The target is 50S ribosomal protein L29 from Bdellovibrionota, or possibly one domain of it: MEDAKYLSKEDKAKMEALKKELEVLKAEHKDFAKNKGGLTPEQRETWRVNSQRTNQVHIEIKDLRHKNILEAGK

The starting nanobody, numbered sequentially along its chain, is: QVQLQESGGGLVQAGGSLRLSCAASGTRKGPHTFGWYRQAPGKERELVAGIIPSMTPPYADSVKSRFTISRDNAKNTVYLQMNSLKPEDTAVYYCAAPQSTADPAHYWGQGTQVTVSS

The predicted pose of the binder on its target:
Amino acid sequence: MEDAKYLSKEDKAKMEALKKELEVLKAEHKDFAKNKGGLTPEQRETWRVNSQRTNQVHIEIKDLRHKNILEAGK
Amino acid sequence: QVQLQESGGGLVQAGGSLRLSCAASGTRKGPHTFGWYRQAPGKERELVAGIIPSMTPPYADSVKSRFTISRDNAKNTVYLQMNSLKPEDTAVYYCAAPQSTADPAHYWGQGTQVTVSS
């Protein structure tokens, strides 16, 4: 992983897990978006939670990329 | 362009304390992430401490619990509080900020000398 080259083993594993989770979240978002007019209240709440988590995952990936760049500057 | 200016270095006895400052200018919000690095004569530069908004600050093992990184966003300034200083901490200390999330390039300060006498 080019964007994790200098990270510790622990942080590399975290980055990989976040990227895998993002793939799942993207697939779930696509499914909700296909049927947005037909969602139940429960499904609409799940989509809202999915969107919040997606934003947080992007933040965590961005921060790990910055940490990787700090480690590269050694 | 981001400009970084270190200050607070000097000569101090072992066991003493110093606080380094790094003032950032050239942008309205300042850099997202900062690092303090040090380089002693004949040694490779090493990351001492980093500050990244959503993460616990990483520290080099050799300075853990003795050094604390912090920031004042209103002043666009990052600090390195150095306590229980040892002769092995003698180095030029540099403030740096990554230019992006993809490119390993940094904006670098000019450095400030810290000398710890025994």
């Amino acid at each position: 992983m080019e964007d994790a080259k200098y990270l510790s083993k622990e942080d590399k594993a975290k980055m990989e897990a976040l990227k895998k989770e993002l793939e799942v979240l993207k697939a779930e978002h696509k499914d909700f978006a296909k049927n947005k007019g037909g969602l139940t209240p429960e499904q609409r709440e799940t989509w809202r939670v999915n969107s919040q988590r997606t934003n947080q995952v992007h933040i965590e990936i961005k921060d790990l990329r910055h940490k990787n760049i700090l480690e590269a500057g050694k | 362009q981001v400009q970084l200016q270190e200050s607070g270095g000097g000569l101090v006895q072992a066991g003493g304390s110093l606080r380094l400052s790094c003032a950032a200018s050239g942008t309205r919000k300042g850099p997202h992430t900062f690092g303090w690095y040090r380089q002693a004569p004949g040694k490779e530069r090493e990351l001492v401490a980093g500050i990244i908004p959503s993460m616990t600050p990483p520290y080099a093992d050799s300075v853990k619990s003795r050094f604390t990184i912090s920031r004042d966003n209103a002043k666009n300034t990052v600090y390195l509080q150095m306590n229980s200083l040892k002769p092995e901490d003698t180095a030029v200390y540099y403030c740096a900020a990554p230019q992006s999330t993809a490119d390993p390039a940094h904006y670098w300060g000019q450095g400030t000398q810290v000398t710890v006498s025994s």

All structures and changes in binding described here are computational predictions, not measurements.

I52H + M55E is predicted to be strongly deleterious. In the starting design, the binder's CDR2 residues I52 and M55 both pack against the target's D63 and K67, with I52 also reaching L70 and M55 reaching L64. The mutant cannot be placed reliably on the target. Polar replacements may suit this surface poorly, though the effects of the two cannot be separated.

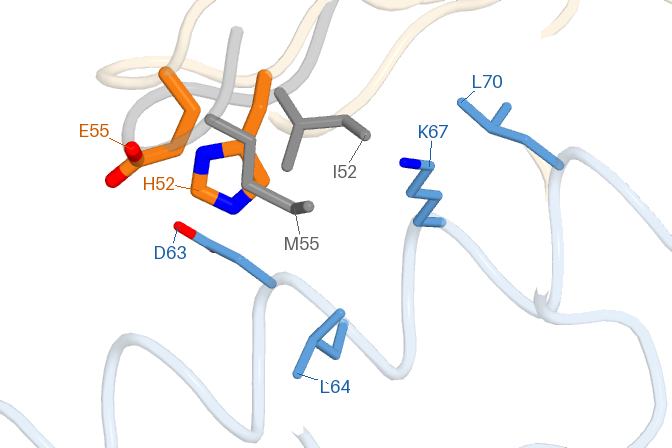
I52H + M55E laid onto the earlier pose near target D63, L64, K67 and L70, with old side chains gray, new ones orange and target residues blue. These views use one predicted model apiece and draw its polar contacts as dashes; the text counts only contacts that most of the models share.

T33R + S100Y is also predicted to be very harmful. The binder's T33, in CDR1, hydrogen-bonds to target H66 and packs against H66 and L70, whereas S100 in CDR3 only grazes target I69. Both replacements are much bulkier and either could crowd the helix, but no dependable pose emerges to show this.

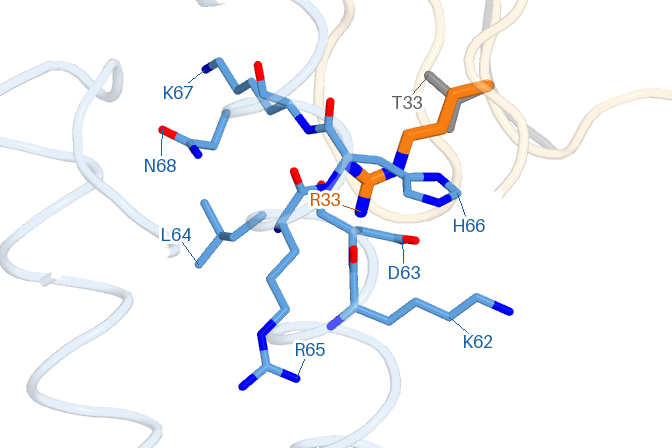
T33R laid onto the earlier pose beside target residues K62 to N68.

For F34V + M55H, the prediction is harmful. Binder position 34, in CDR1, skims target L70 with either side chain. H55 merely brushes target D63, giving up methionine's packing on D63, L64 and K67. The binder's I52 and P53 gain contact with target H66, but its H32 loses a hydrogen bond to D63 and packing on K62 and H66. Either mutation could contribute to this rearrangement.

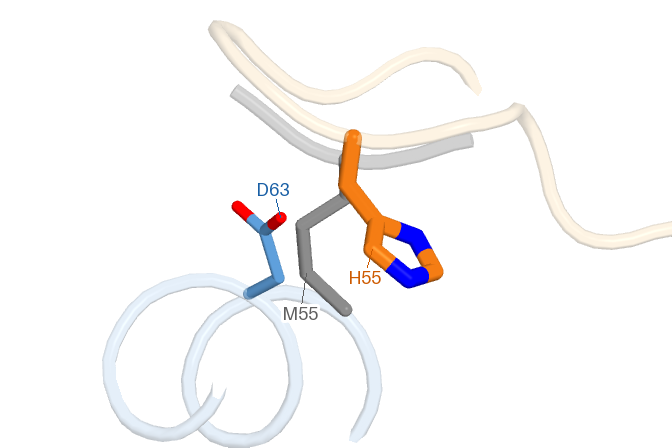
M55H near target D63, with the old binder laid onto the new pose.

P98E alone is predicted to be severely deleterious. The binder's P98, in CDR3, rests on the target's I69 and L70, and the glutamate mutant has no reliable pose. A carboxylate against these hydrocarbon side chains would probably shed water without finding a compensating partner.

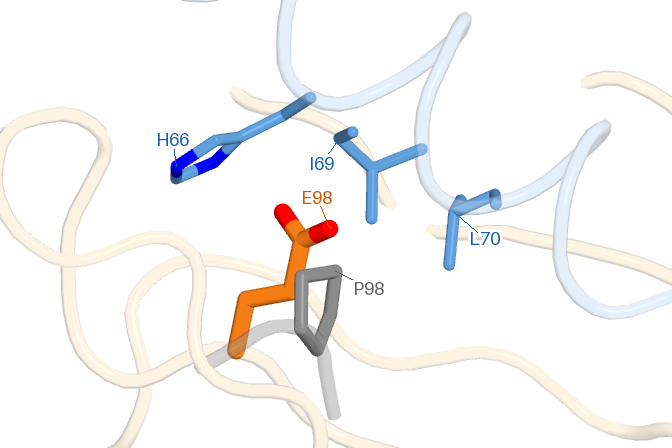
P98E laid onto the earlier pose near target H66, I69 and L70.

F34M + P98K is predicted to be very harmful too, and again yields no credible complex. The binder's F34 has only marginal contact with target L70, so the lysine facing target I69 and L70 is the likelier cause. That would suggest this patch rejects either charge, although the pair does not isolate it.

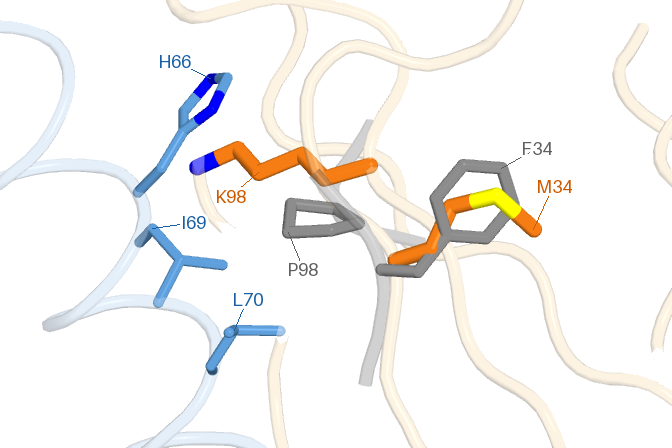
P98K + F34M laid onto the earlier pose near target H66, I69 and L70.

G35S is predicted to be deleterious. Glycine and serine at this CDR1 position both just skirt target L70, but their neighbours change. The binder's T33 loses its packing on L70, and framework Y37 loses its hydrogen bond to the L70 backbone and its contact with target G73. Binder P104 gains packing on target I69. Even a small added side chain may disturb how the binder sits.

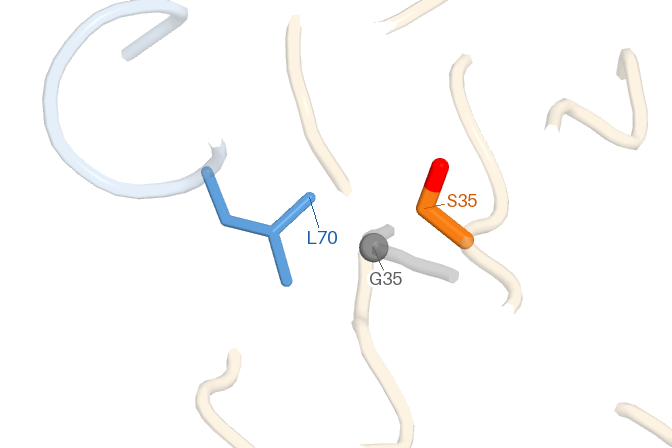
G35S beside target L70.

With I52D, the predicted effect is strongly harmful. The binder's isoleucine spans target D63, K67 and L70, while the aspartate mutant has no trustworthy pose. Aspartate might pair with K67, but it also removes nonpolar surface and brings a negative charge close to D63, costs that plausibly dominate.

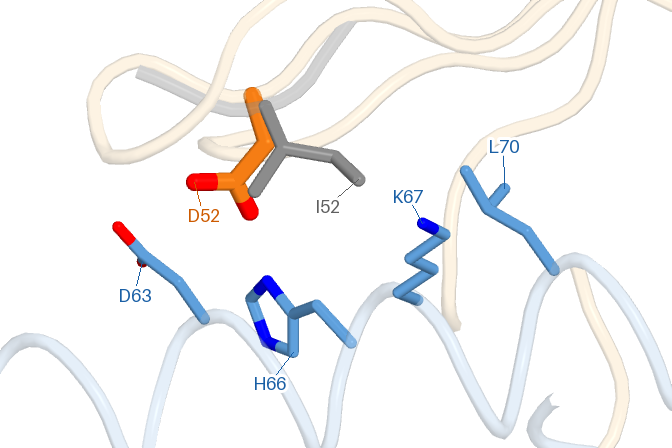
I52D laid onto the earlier pose near target D63, H66, K67 and L70.

F34M + I52T is predicted to be harmful. The binder's M34 remains at the fringe of target L70, and T52 packs on target H66 instead of D63, K67 and L70. Binder H32 again loses its hold on target K62, D63 and H66. Threonine may be too small and polar to stand in for isoleucine, though an indirect effect of F34M is possible.

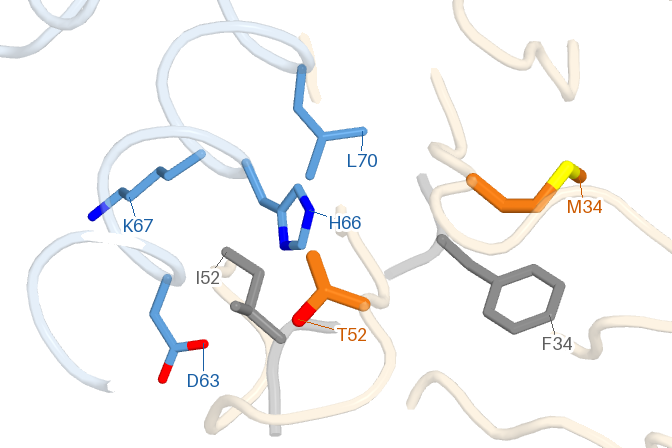
I52T + F34M near target D63, H66, K67 and L70.

P98L is predicted to be beneficial and becomes the running best. Leucine keeps proline's packing on target I69 and L70 and extends it to H66. The rest of CDR3 adjusts: the binder's S100 gains a hydrogen bond to target K62 and P104 settles against H66 and I69, while T101 leaves R65 and H66. Leucine probably suits this greasy patch, and removing proline may also let the loop fit more closely.

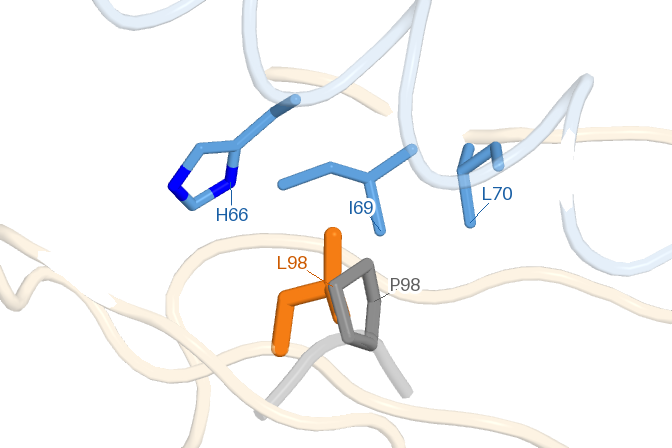
P98L against target H66, I69 and L70.

On this new background, I52N + M55Y is predicted to be highly deleterious. The binder's I52 and M55, which cover target D63, L64, K67 and L70 between them, give way to a small amide and a large aromatic ring. No convincing pose results. The outcome fits a preference for aliphatic side chains here, without showing which mutation matters more.

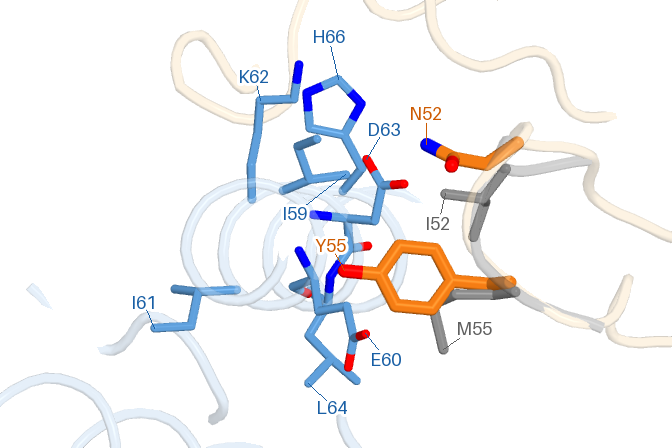
M55Y + I52N laid onto the earlier pose near target I59 to L64 and H66.

L98K is predicted to be very harmful. The binder's leucine lies against target H66, I69 and L70, and with lysine in its place the complex can no longer be modelled with confidence. This mutant isolates the lysine and, together with P98E, supports the inference that charge of either sign is unwelcome here.

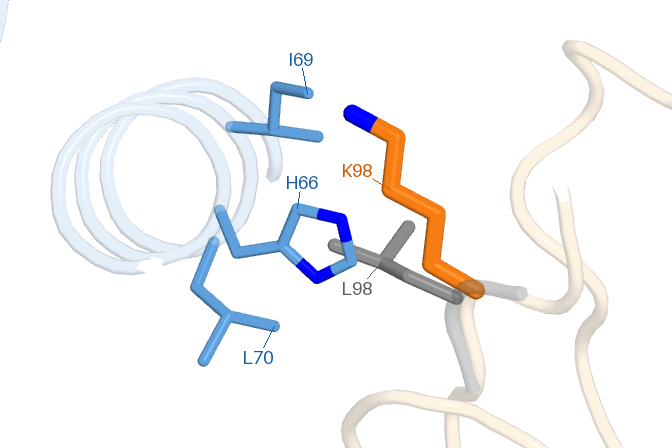
L98K laid onto the earlier pose near target H66, I69 and L70.

M55I + H106L is predicted to be helpful, and both mutations join P98L in the running best. The binder's I55 preserves methionine's packing on target D63, L64 and K67. In CDR3, H106 packs only on target I69, whereas L106 also reaches G73 and K74 in the terminal loop. Binder L98 loses contact with target L70, and P104 with H66. The wider reach of L106 and the lower flexibility of I55 could each help, so neither can take the credit alone.

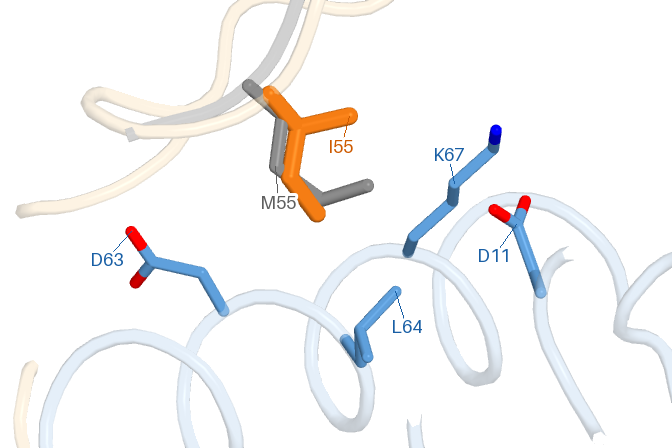
M55I near target D11, D63, L64 and K67.

I52M + I55L is predicted to be neutral, leaving the running best unchanged. The binder's L55 meets the same target residues as I55. M52 retains target D63 and K67 but not the H66 and L70 contacts that I52 now makes, and binder L106 slips off target G73. These losses carry no evident predicted cost, which suggests that nonpolar character and similar size matter more in CDR2 than exact shape.

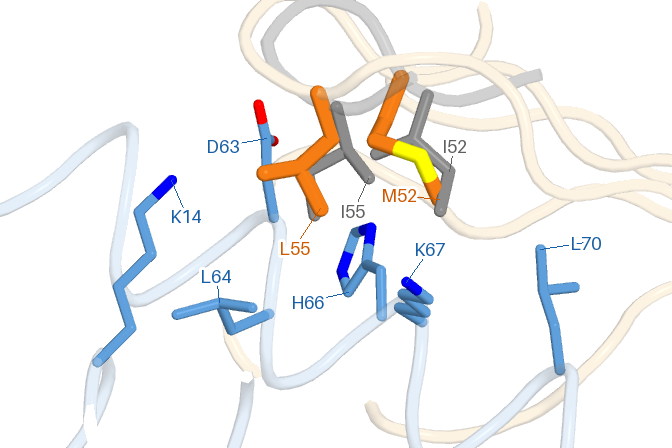
I52M + I55L near target K14, D63, L64, H66, K67 and L70.

The prediction for T33Y is deleterious. Tyrosine still packs on target H66 and adds packing and a hydrogen bond to D63, but it forfeits threonine's hydrogen bond to H66 and contact with L70. Binder W108 picks up target G73, while H32 loses its contacts with K62, D63 and H66. The large ring seems to win D63 at its neighbour's expense.

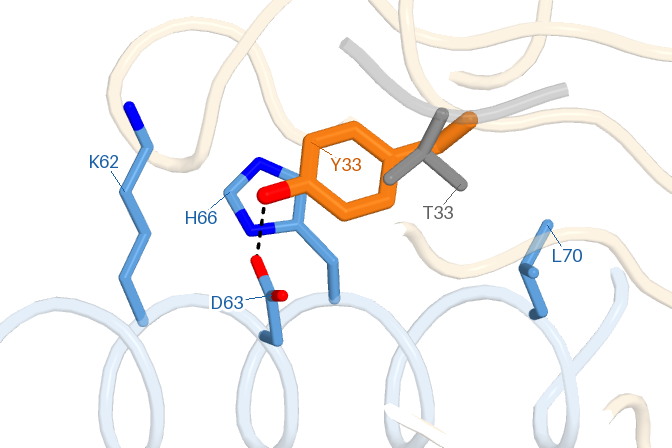
T33Y near target K62, D63, H66 and L70.

I55S is predicted to be harmful. Where the binder's isoleucine covers target D63, L64 and K67, serine scarcely reaches K67, and binder I52 also loses target H66. Position 55 appears to need enough hydrocarbon to lie across L64 and the nonpolar stem of K67.

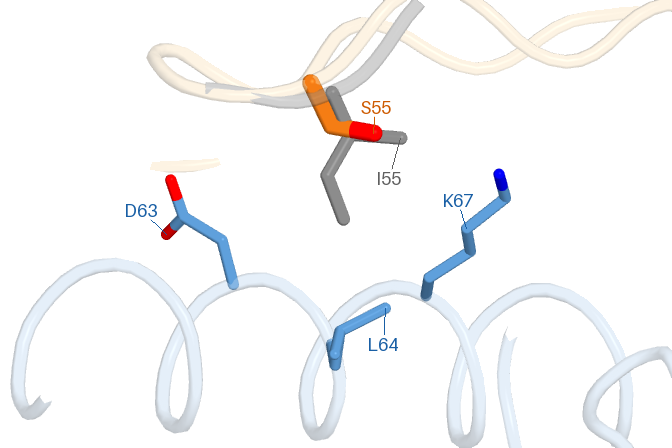
I55S near target D63, L64 and K67.

L98Y + L106I is predicted to be strongly deleterious. The binder's Y98 packs on target I69 and L70 rather than H66 and I69. I106 only grazes I69 and no longer reaches target G73 or K74. Binder Y37 also loses its packing on L70, and S100 its hydrogen bond to target K62. Tyrosine's bulk, isoleucine's branching near the backbone, or both may spoil the fit of CDR3.

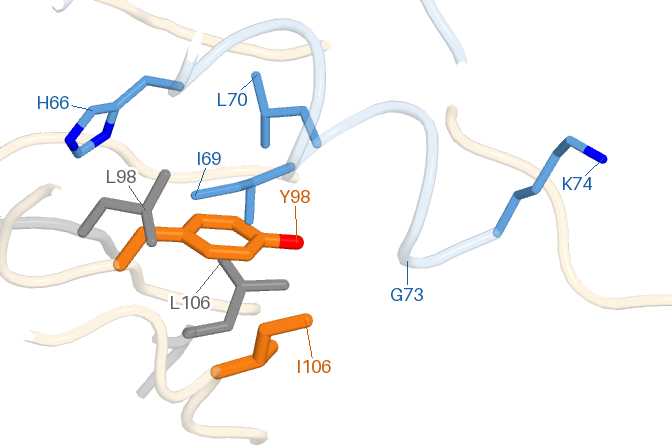
L98Y + L106I near target H66, I69, L70, G73 and K74.

T33F is predicted to be very harmful. Phenylalanine keeps the packing on target H66 and L70 but cannot replace threonine's hydrogen bond to H66. Although binder T101 gains contact with H66, I52 loses it, and both H32 and S100 part from target K62. As with the other large residues tried at position 33, the likely problem is excess bulk together with loss of a well-placed hydroxyl.

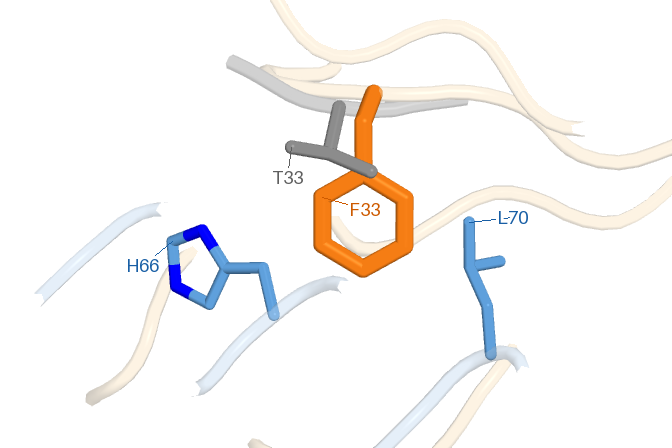
T33F against target H66 and L70.

H32Y is predicted to be harmless but brings no clear gain, so it is not carried forward. Like histidine, tyrosine at this CDR1 position packs on target K62 and H66 and hydrogen-bonds to D63, against which it also packs. Either polar ring seems able to fill the role.

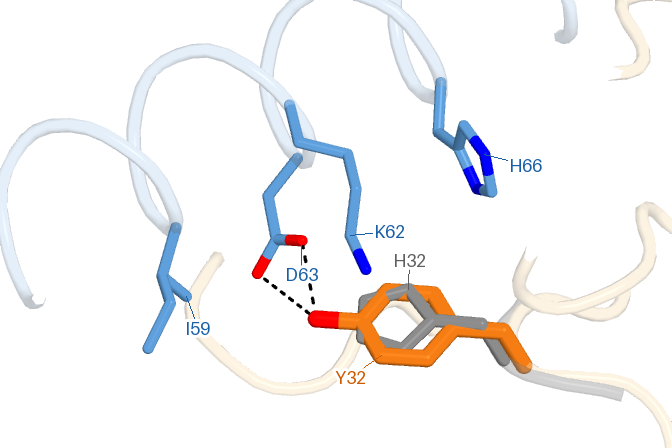
H32Y near target I59, K62, D63 and H66.

S100K is predicted to be neutral and is not retained. The binder's lysine packs against target K62 in place of serine's hydrogen bond, and binder H32 loses its own contact with K62. The hydrogen bond appears dispensable, and two flexible lysines may be able to keep their charges apart.

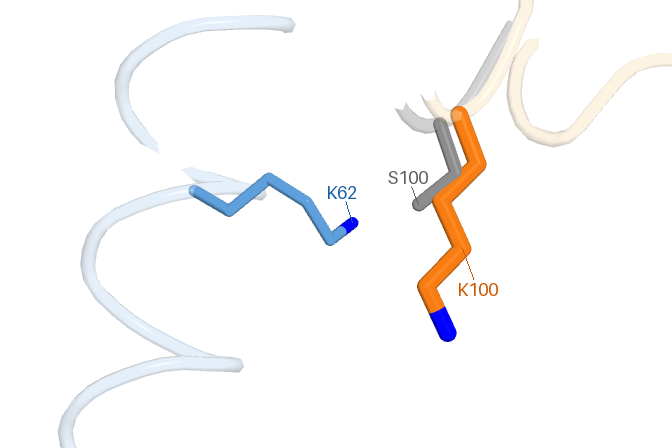
S100K beside target K62.

The best design overall carries M55I + P98L + H106L, and its sequence is: QVQLQESGGGLVQAGGSLRLSCAASGTRKGPHTFGWYRQAPGKERELVAGIIPSITPPYADSVKSRFTISRDNAKNTVYLQMNSLKPEDTAVYYCAALQSTADPALYWGQGTQVTVSS

It is predicted to bind far better than the starting design, with moderate confidence in the modelled interface.

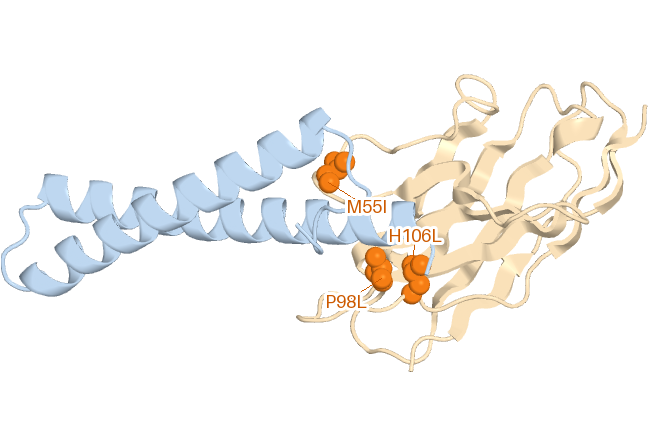
The whole final complex, with the target pale blue, the binder pale orange and the side chains that differ from the start as orange spheres.

The predictions favor a binder that covers the target's C-terminal helix from K62 onward and reaches G73 and K74 in the loop beyond. They favor medium-sized aliphatic side chains at binder positions 52 and 55, lying over target D63, L64, K67 and L70, even though some of those partners are charged. Leucine is preferred at binder position 98, against target H66 and I69, and the best design has another at 106, stretching from I69 to the loop.

The favored polar contacts come from a compact threonine at binder position 33, bonded to target H66, and a histidine or tyrosine at 32, bonded to target D63. The best model also keeps hydrogen bonds from binder S54 to D63 and from binder Y37 to the backbone of target L70. Binder position 100 accepts serine or lysine, while 35 is better left as glycine. The predictions argue against charge at 98, small polar or acidic residues at 52, serine at 55 and bulky residues at 33.